The target was the sulfur carrier protein ThiS from Dermatophilaceae: MPDPAHDHHLHAAPDEAPVDADPVGAVRVHVNDEPRTVATGTTCRDLVADLTGRAIGDDGRPLEGPGLGSALAVDGEVVPRGAWALTPLTDGARLEFVTAVQGG

The starting antibody Fv, whose residues are numbered sequentially along each chain and prefixed H: or L: (target residues carry no prefix), was: VH: EVKLVESGGGLVQPGGSLKLSCAASGINLGDYGMSWVRQTPEKRLEWVAYISKKGDEKYYPDTVKGRFTISRDNAKNSLYLQMSSLRSEDTAMYYCARNLFPRSPEDEDSVWGAGTTVTVSS VL: DIQMTQSPSSLSASLGGKVTITCKASQDVLNDVAWYQHKPGKGPRLLIQYASILRPDIPSRFTGSGSGRDYSFSISNLEPEDIAIYYCLQDFFPATFGGGTQLEIK

All structures and changes in binding came from computation, not experiment.

## Step 1: Three loops at once

Once H:K53Y, H:R103M and L:F92N were in the sequence, predicted affinity was far lower. H:Arg103 had formed a salt bridge with Asp59 and a hydrogen bond to the Pro62 backbone, while H:Lys53 had rested on Glu64 and L:Phe92 on Gly69. Methionine cannot replace such polar bonds, but the variant could not be placed reliably, and no single cause could be assigned. The starting Fv remained the working design.

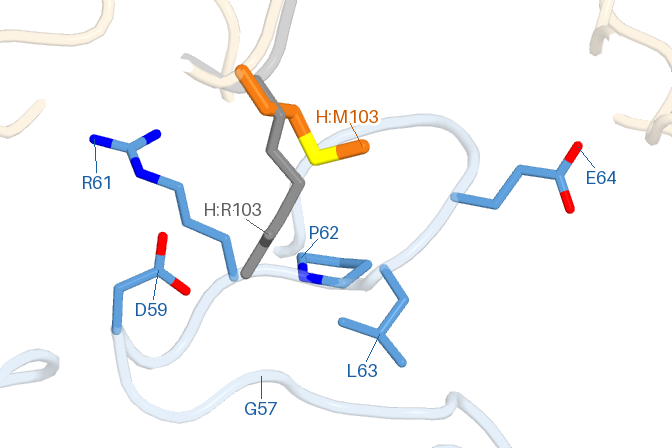
H:R103M overlaid on the earlier pose near Asp59, Pro62 and Leu63, with the old side chain gray, the new one orange and target residues blue. Throughout, dashed lines are the polar contacts of just the one model drawn; the discussion ignores those that don't recur across predictions.

## Step 2: Serine in CDR-L3

In the L:D91S variant, predicted recognition of the target was far poorer. The backbone hydrogen bond to Gly67 survived, and the pose shifted, even adding contacts elsewhere, so the contacts did not explain the loss. The negative charge may have mattered near Arg61. The aspartate was kept.

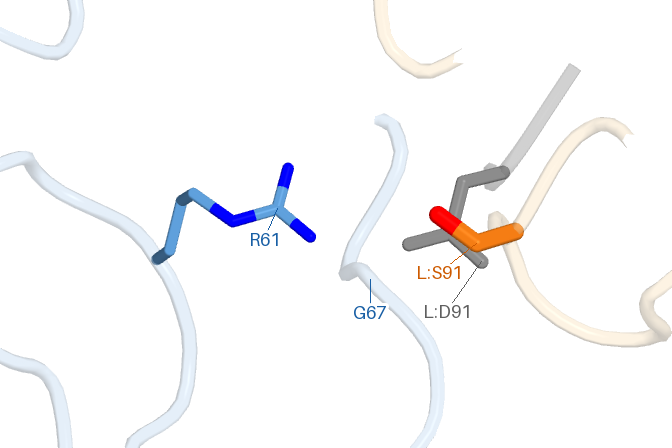
L:D91S beside Arg61 and Gly67.

## Step 3: CDR-H2 with CDR-L3

As a result of H:Y50I, H:S52H and L:D91L, much computed affinity was lost, and the set was discarded. H:Tyr50 had lain against Gly65 and Pro66 while hydrogen bonding to Glu64 and the Gly65 backbone; H:Ser52 had only grazed Glu64. Isoleucine offers neither ring nor hydroxyl, although losing L:Asp91 might alone have sufficed. No dependable pose emerged.

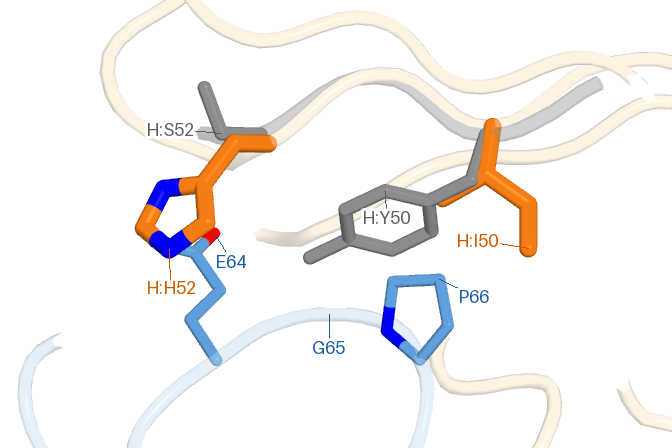
H:Y50I and H:S52H overlaid on the earlier pose near Glu64, Gly65 and Pro66.

## Step 4: CDR-H1 with CDR-H2

The modeled complex suggested that H:G33H, H:E57D and H:Y59Q loosened binding relative to the working design. H:Gln59 lay against Val101 and Gln102, giving up the tyrosine's contacts with Arg54 and Pro66, and H:Asp57 stayed peripheral. H:His33 hydrogen bonded to Glu64 and H:Lys53 gained a salt bridge to it, but H:Tyr50 lost its hydrogen bonds. The new partners for Glu64 may have displaced a better arrangement. None of the substitutions was kept.

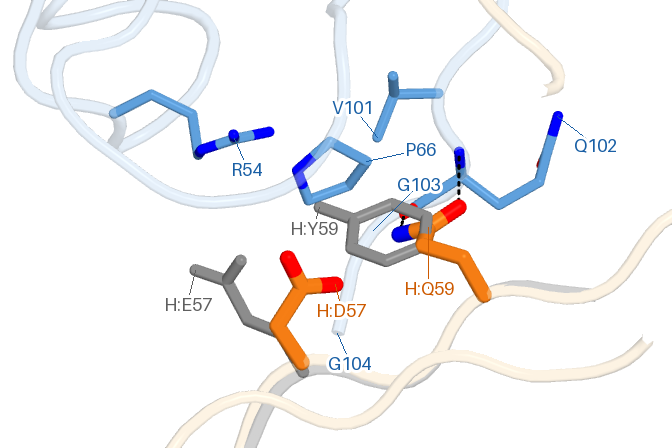
H:Y59Q and H:E57D near Arg54, Pro66 and Gln102, with the old binder overlaid on the new pose.

## Step 5: CDR-H2 with CDR-H3

With H:Y50L, H:S52D and H:R103Q in place, expected affinity was far lower, and the variant was dropped. Its pose was uncertain. Plausibly it suffered from losing the tyrosine's bonds and the arginine's salt bridge, or from setting an acid beside Glu64, but these effects could not be separated.

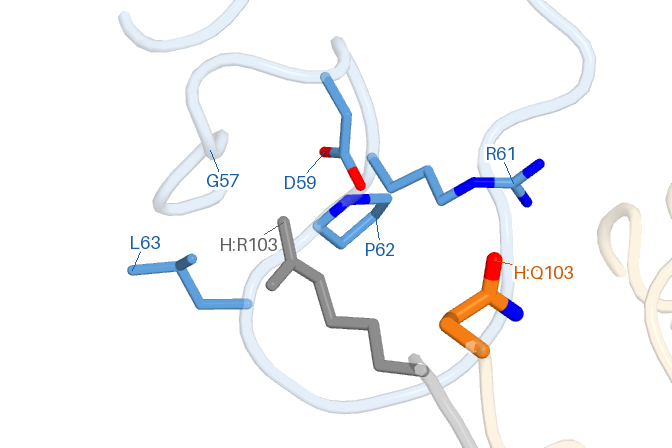
H:R103Q overlaid on the earlier pose near Asp59, Arg61 and Pro62.

## Step 6: An added hydroxyl

In the L:F93Y variant, predicted recognition was better, and it became the working design. The ring still lay against Pro66 and Val101 and now also against Gly67 and Ala100, though the backbone hydrogen bond to Gly67 disappeared. Meanwhile Arg61 gained packing from H:Phe101, a hydrogen bond from L:Tyr50 and a salt bridge from L:Asp91. The benefit may therefore have been partly indirect, through closer enclosure of that arginine.

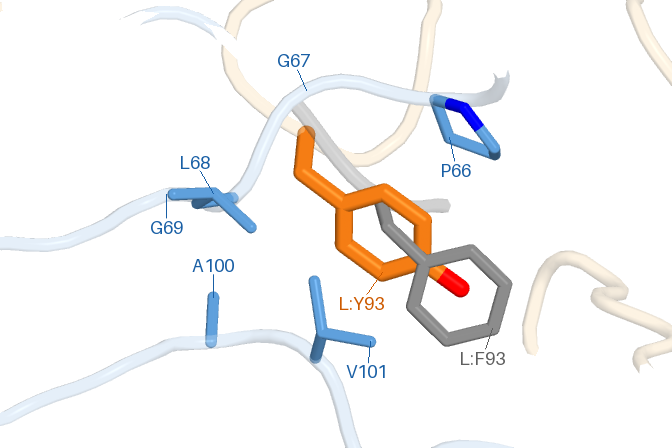
L:F93Y among Pro66, Gly67, Ala100 and Val101.

## Step 7: Three light-chain positions

The substitutions L:D32Q, L:D91H and L:F92Y cost a great deal of predicted affinity and were rejected. L:Asp32 had formed salt bridges with Arg61 and Arg81, L:Asp91 another with Arg61, and L:Phe92 backbone bonds with Leu68 and Gly69. Removing both acids from this basic patch was a likely cause, but there was no trustworthy pose to confirm it.

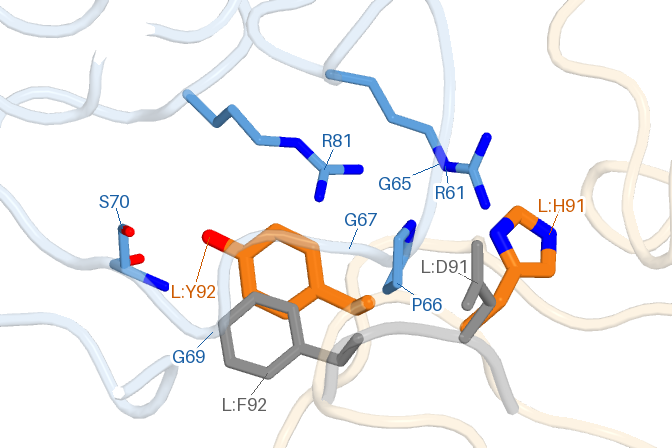
L:F92Y and L:D91H overlaid on the earlier pose near Arg61, Gly67, Gly69 and Arg81.

## Step 8: Threonine, serine and arginine

Modeling suggested that H:S52T, L:D32S and L:Y93R left binding about the same, so the working design stood. L:Ser32 replaced the salt bridges with a hydrogen bond to Arg81, L:Arg93 lay against Gly69 and Ala100, and H:Thr52 met Glu64 more closely. The charge of L:Asp32 was thus dispensable in this combination, perhaps because new packing compensated.

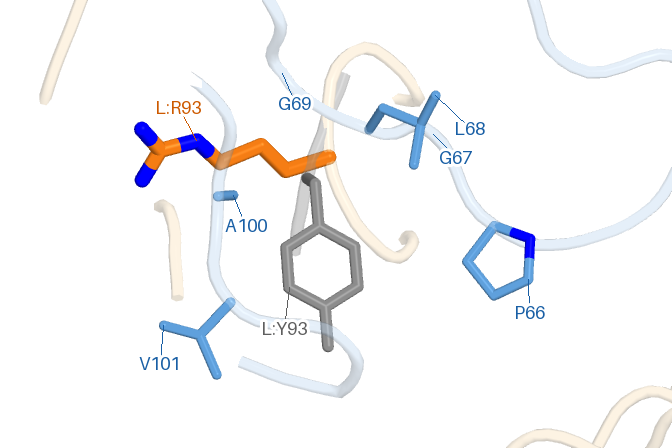
L:Y93R near Pro66, Gly69 and Ala100.

## Step 9: A branched side chain

Once L:Y93I was introduced, computed affinity was lower, and tyrosine was retained. Isoleucine kept the Pro66 contact and restored the backbone bond to Gly67, but did not reach Ala100 or Val101. The pose shifted, and Arg61 lost H:Phe101 and its salt bridge to L:Asp91, apparently undoing much of what tyrosine had brought.

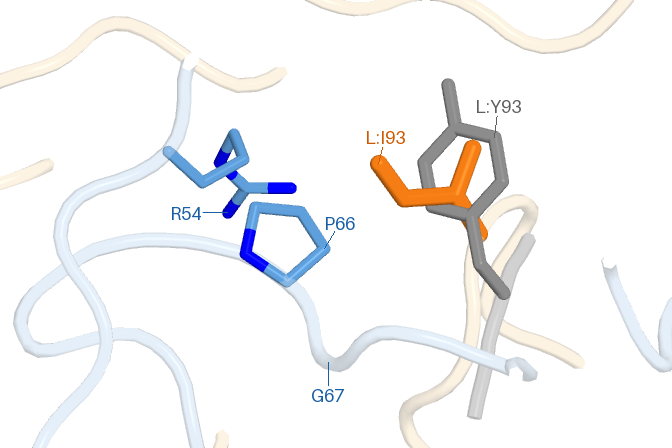
L:Y93I near Arg54, Pro66 and Gly67, with the old binder overlaid on the new pose.

## Step 10: Two charges and a glycine

In the variant carrying L:N31K, L:Y93D and L:P94G, predicted recognition was better, and all three entered the working design. L:Lys31, like the asparagine before it, made no lasting contact, while L:Asp93 lay against Gly69 and Ala100. L:Gly94 formed a new backbone hydrogen bond with Gly67, and the framework residue H:Trp47 met Pro66.

Glycine has the amide hydrogen that proline lacks, and more freedom to follow the target's backbone. That offered a plausible explanation, although the substitution was never tested alone.

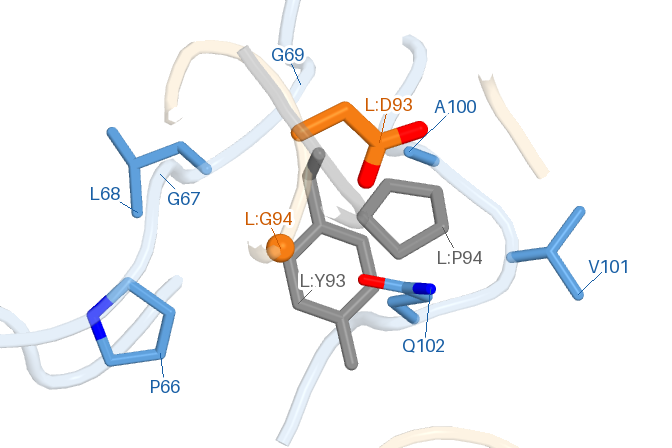
L:Y93D and L:P94G beside Pro66, Gly67, Gly69 and Ala100.

## Step 11: An amide in CDR-H2

As a result of H:S52N, predicted affinity was neither appreciably gained nor lost. Serine had only brushed Glu64, and asparagine found no stable partner, suggesting that little depended on this contact. The substitution was not adopted at this step.

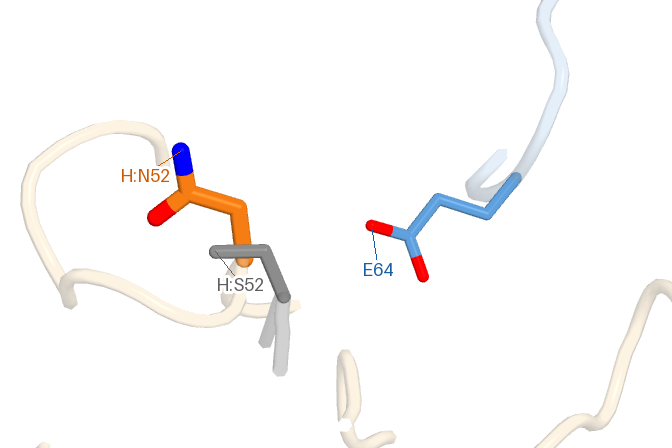
H:S52N near Glu64.

## Step 12: A shorter acid

The modeled complex suggested that H:E57D left binding essentially unchanged. In the working design H:Glu57 formed a salt bridge with Arg54, which the shorter aspartate did not maintain. This bridge seemed to contribute little, as is common where water competes for both charges. Glutamate stayed.

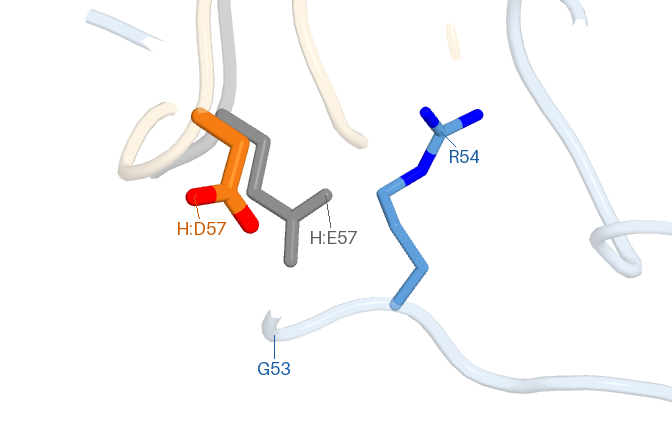
H:E57D near Gly53 and Arg54.

## Step 13: One base for another

With H:R103K in the sequence, expected affinity was about the same. Lysine preserved the hydrogen bonds to Arg61 and the Gly65 backbone, lost that to Pro62, and lay along Pro62, Leu63 and Glu64. Either long, flexible hydrogen-bond donor apparently suited this stretch. Arginine remained in the working design.

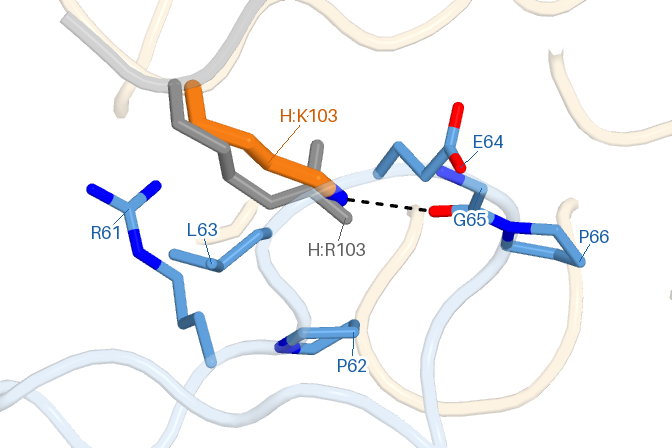
H:R103K along the target segment from Arg61 to Pro66.

## Step 14: Each heavy-chain loop

In the variant combining H:L29F, H:S52N and H:P102V, computed recognition was better, and it became the working design. None of the new residues touched the target steadily. H:Arg103 gained packing against Pro62 and H:Glu57 lost its salt bridge, which hardly accounted for the result. Since H:S52N alone had been neutral, the other two may have helped by shaping the loops.

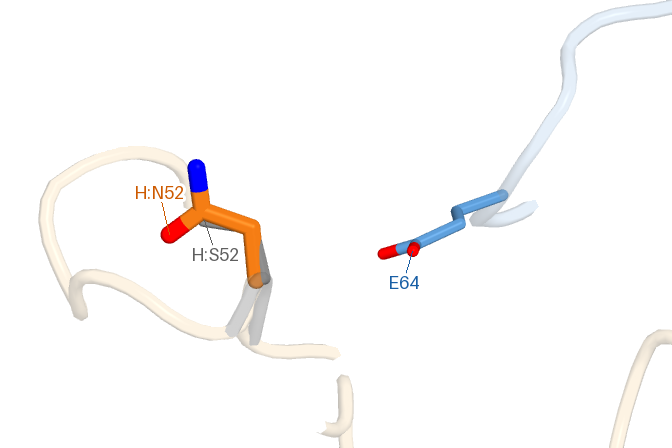
H:S52N in the combined variant, near Glu64.

## Step 15: An acid and two hydrophobic exchanges

Through H:G33D, H:F101M and L:L30I, much predicted affinity was lost, and the set was abandoned. H:Met101 still covered Gly65 and Pro66, and L:Ile30 still touched Arg81. H:Asp33, however, brought a negative charge against Glu64, where glycine had left room. Repulsion was the likeliest cause, though loss of the aromatic ring could not be excluded.

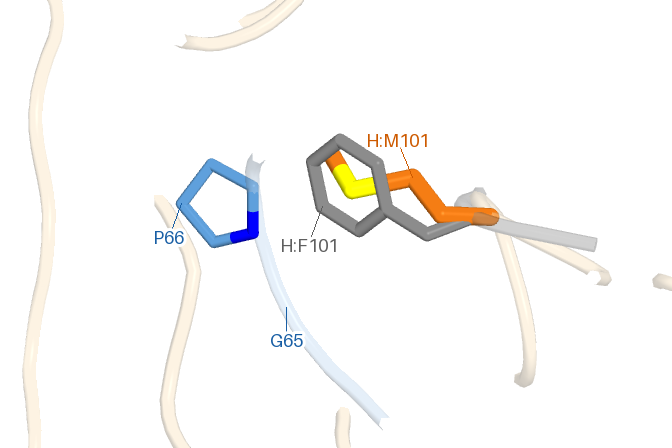
H:F101M beside Gly65 and Pro66.

## Step 16: Two rings and a glutamate

The model suggested that H:E57G, H:Y59I and L:F92M scarcely changed binding, and they were not carried forward. H:Gly57 gave up only marginal contacts. H:Ile59 left Arg54 and Gly103 but stayed on Pro66, and L:Met92 kept the backbone bonds with Leu68 and Gly69. Neither ring seemed essential while those interactions persisted.

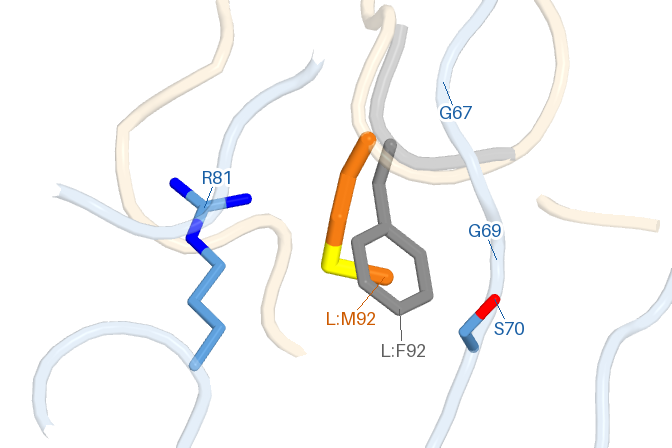
L:F92M near Gly67, Gly69, Ser70 and Arg81.

## The resulting design

The best design arose in step 14 and was predicted to bind far better than the starting Fv. It carried H:L29F, H:S52N, H:P102V, L:N31K, L:F93D (by way of tyrosine) and L:P94G.

Its sequence was: VH: EVKLVESGGGLVQPGGSLKLSCAASGINFGDYGMSWVRQTPEKRLEWVAYINKKGDEKYYPDTVKGRFTISRDNAKNSLYLQMSSLRSEDTAMYYCARNLFVRSPEDEDSVWGAGTTVTVSS VL: DIQMTQSPSSLSASLGGKVTITCKASQDVLKDVAWYQHKPGKGPRLLIQYASILRPDIPSRFTGSGSGRDYSFSISNLEPEDIAIYYCLQDFDGATFGGGTQLEIK

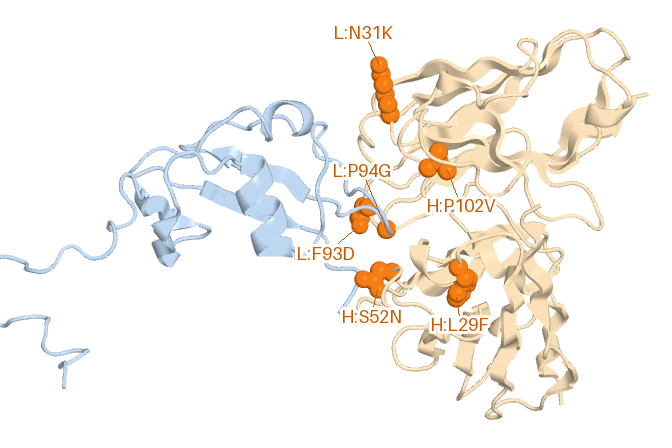
The whole final complex, with the target pale blue, the binder pale orange and side chains that differ from the start as orange spheres.

The predictions favored a binder that followed the target's glycine-rich loop from Arg61 to Gly69. Backbone hydrogen bonds from L:Phe92 and L:Gly94 held Gly67 through Gly69, while H:Trp47, H:Tyr50, H:Tyr59 and H:Phe101 gathered around Pro66. H:Tyr50 also supplied a hydroxyl for Glu64, and arginine or lysine served at H:103. Arg61 and Arg81 were met by L:Asp32, and aspartate was strongly preferred to serine at L:91, although it was not among the final contacts.

Positions H:52 and H:57 were permissive, and H:59 and L:92 accepted nonaromatic hydrophobic residues together. At L:93, tyrosine outperformed phenylalanine and isoleucine, and charged residues were accommodated in combinations. The predictions argued most directly against removing L:Asp91. With less certainty, because those substitutions came in groups, they also argued against replacing H:Tyr50 with an aliphatic residue or crowding Glu64 with a bulky or acidic side chain at H:33.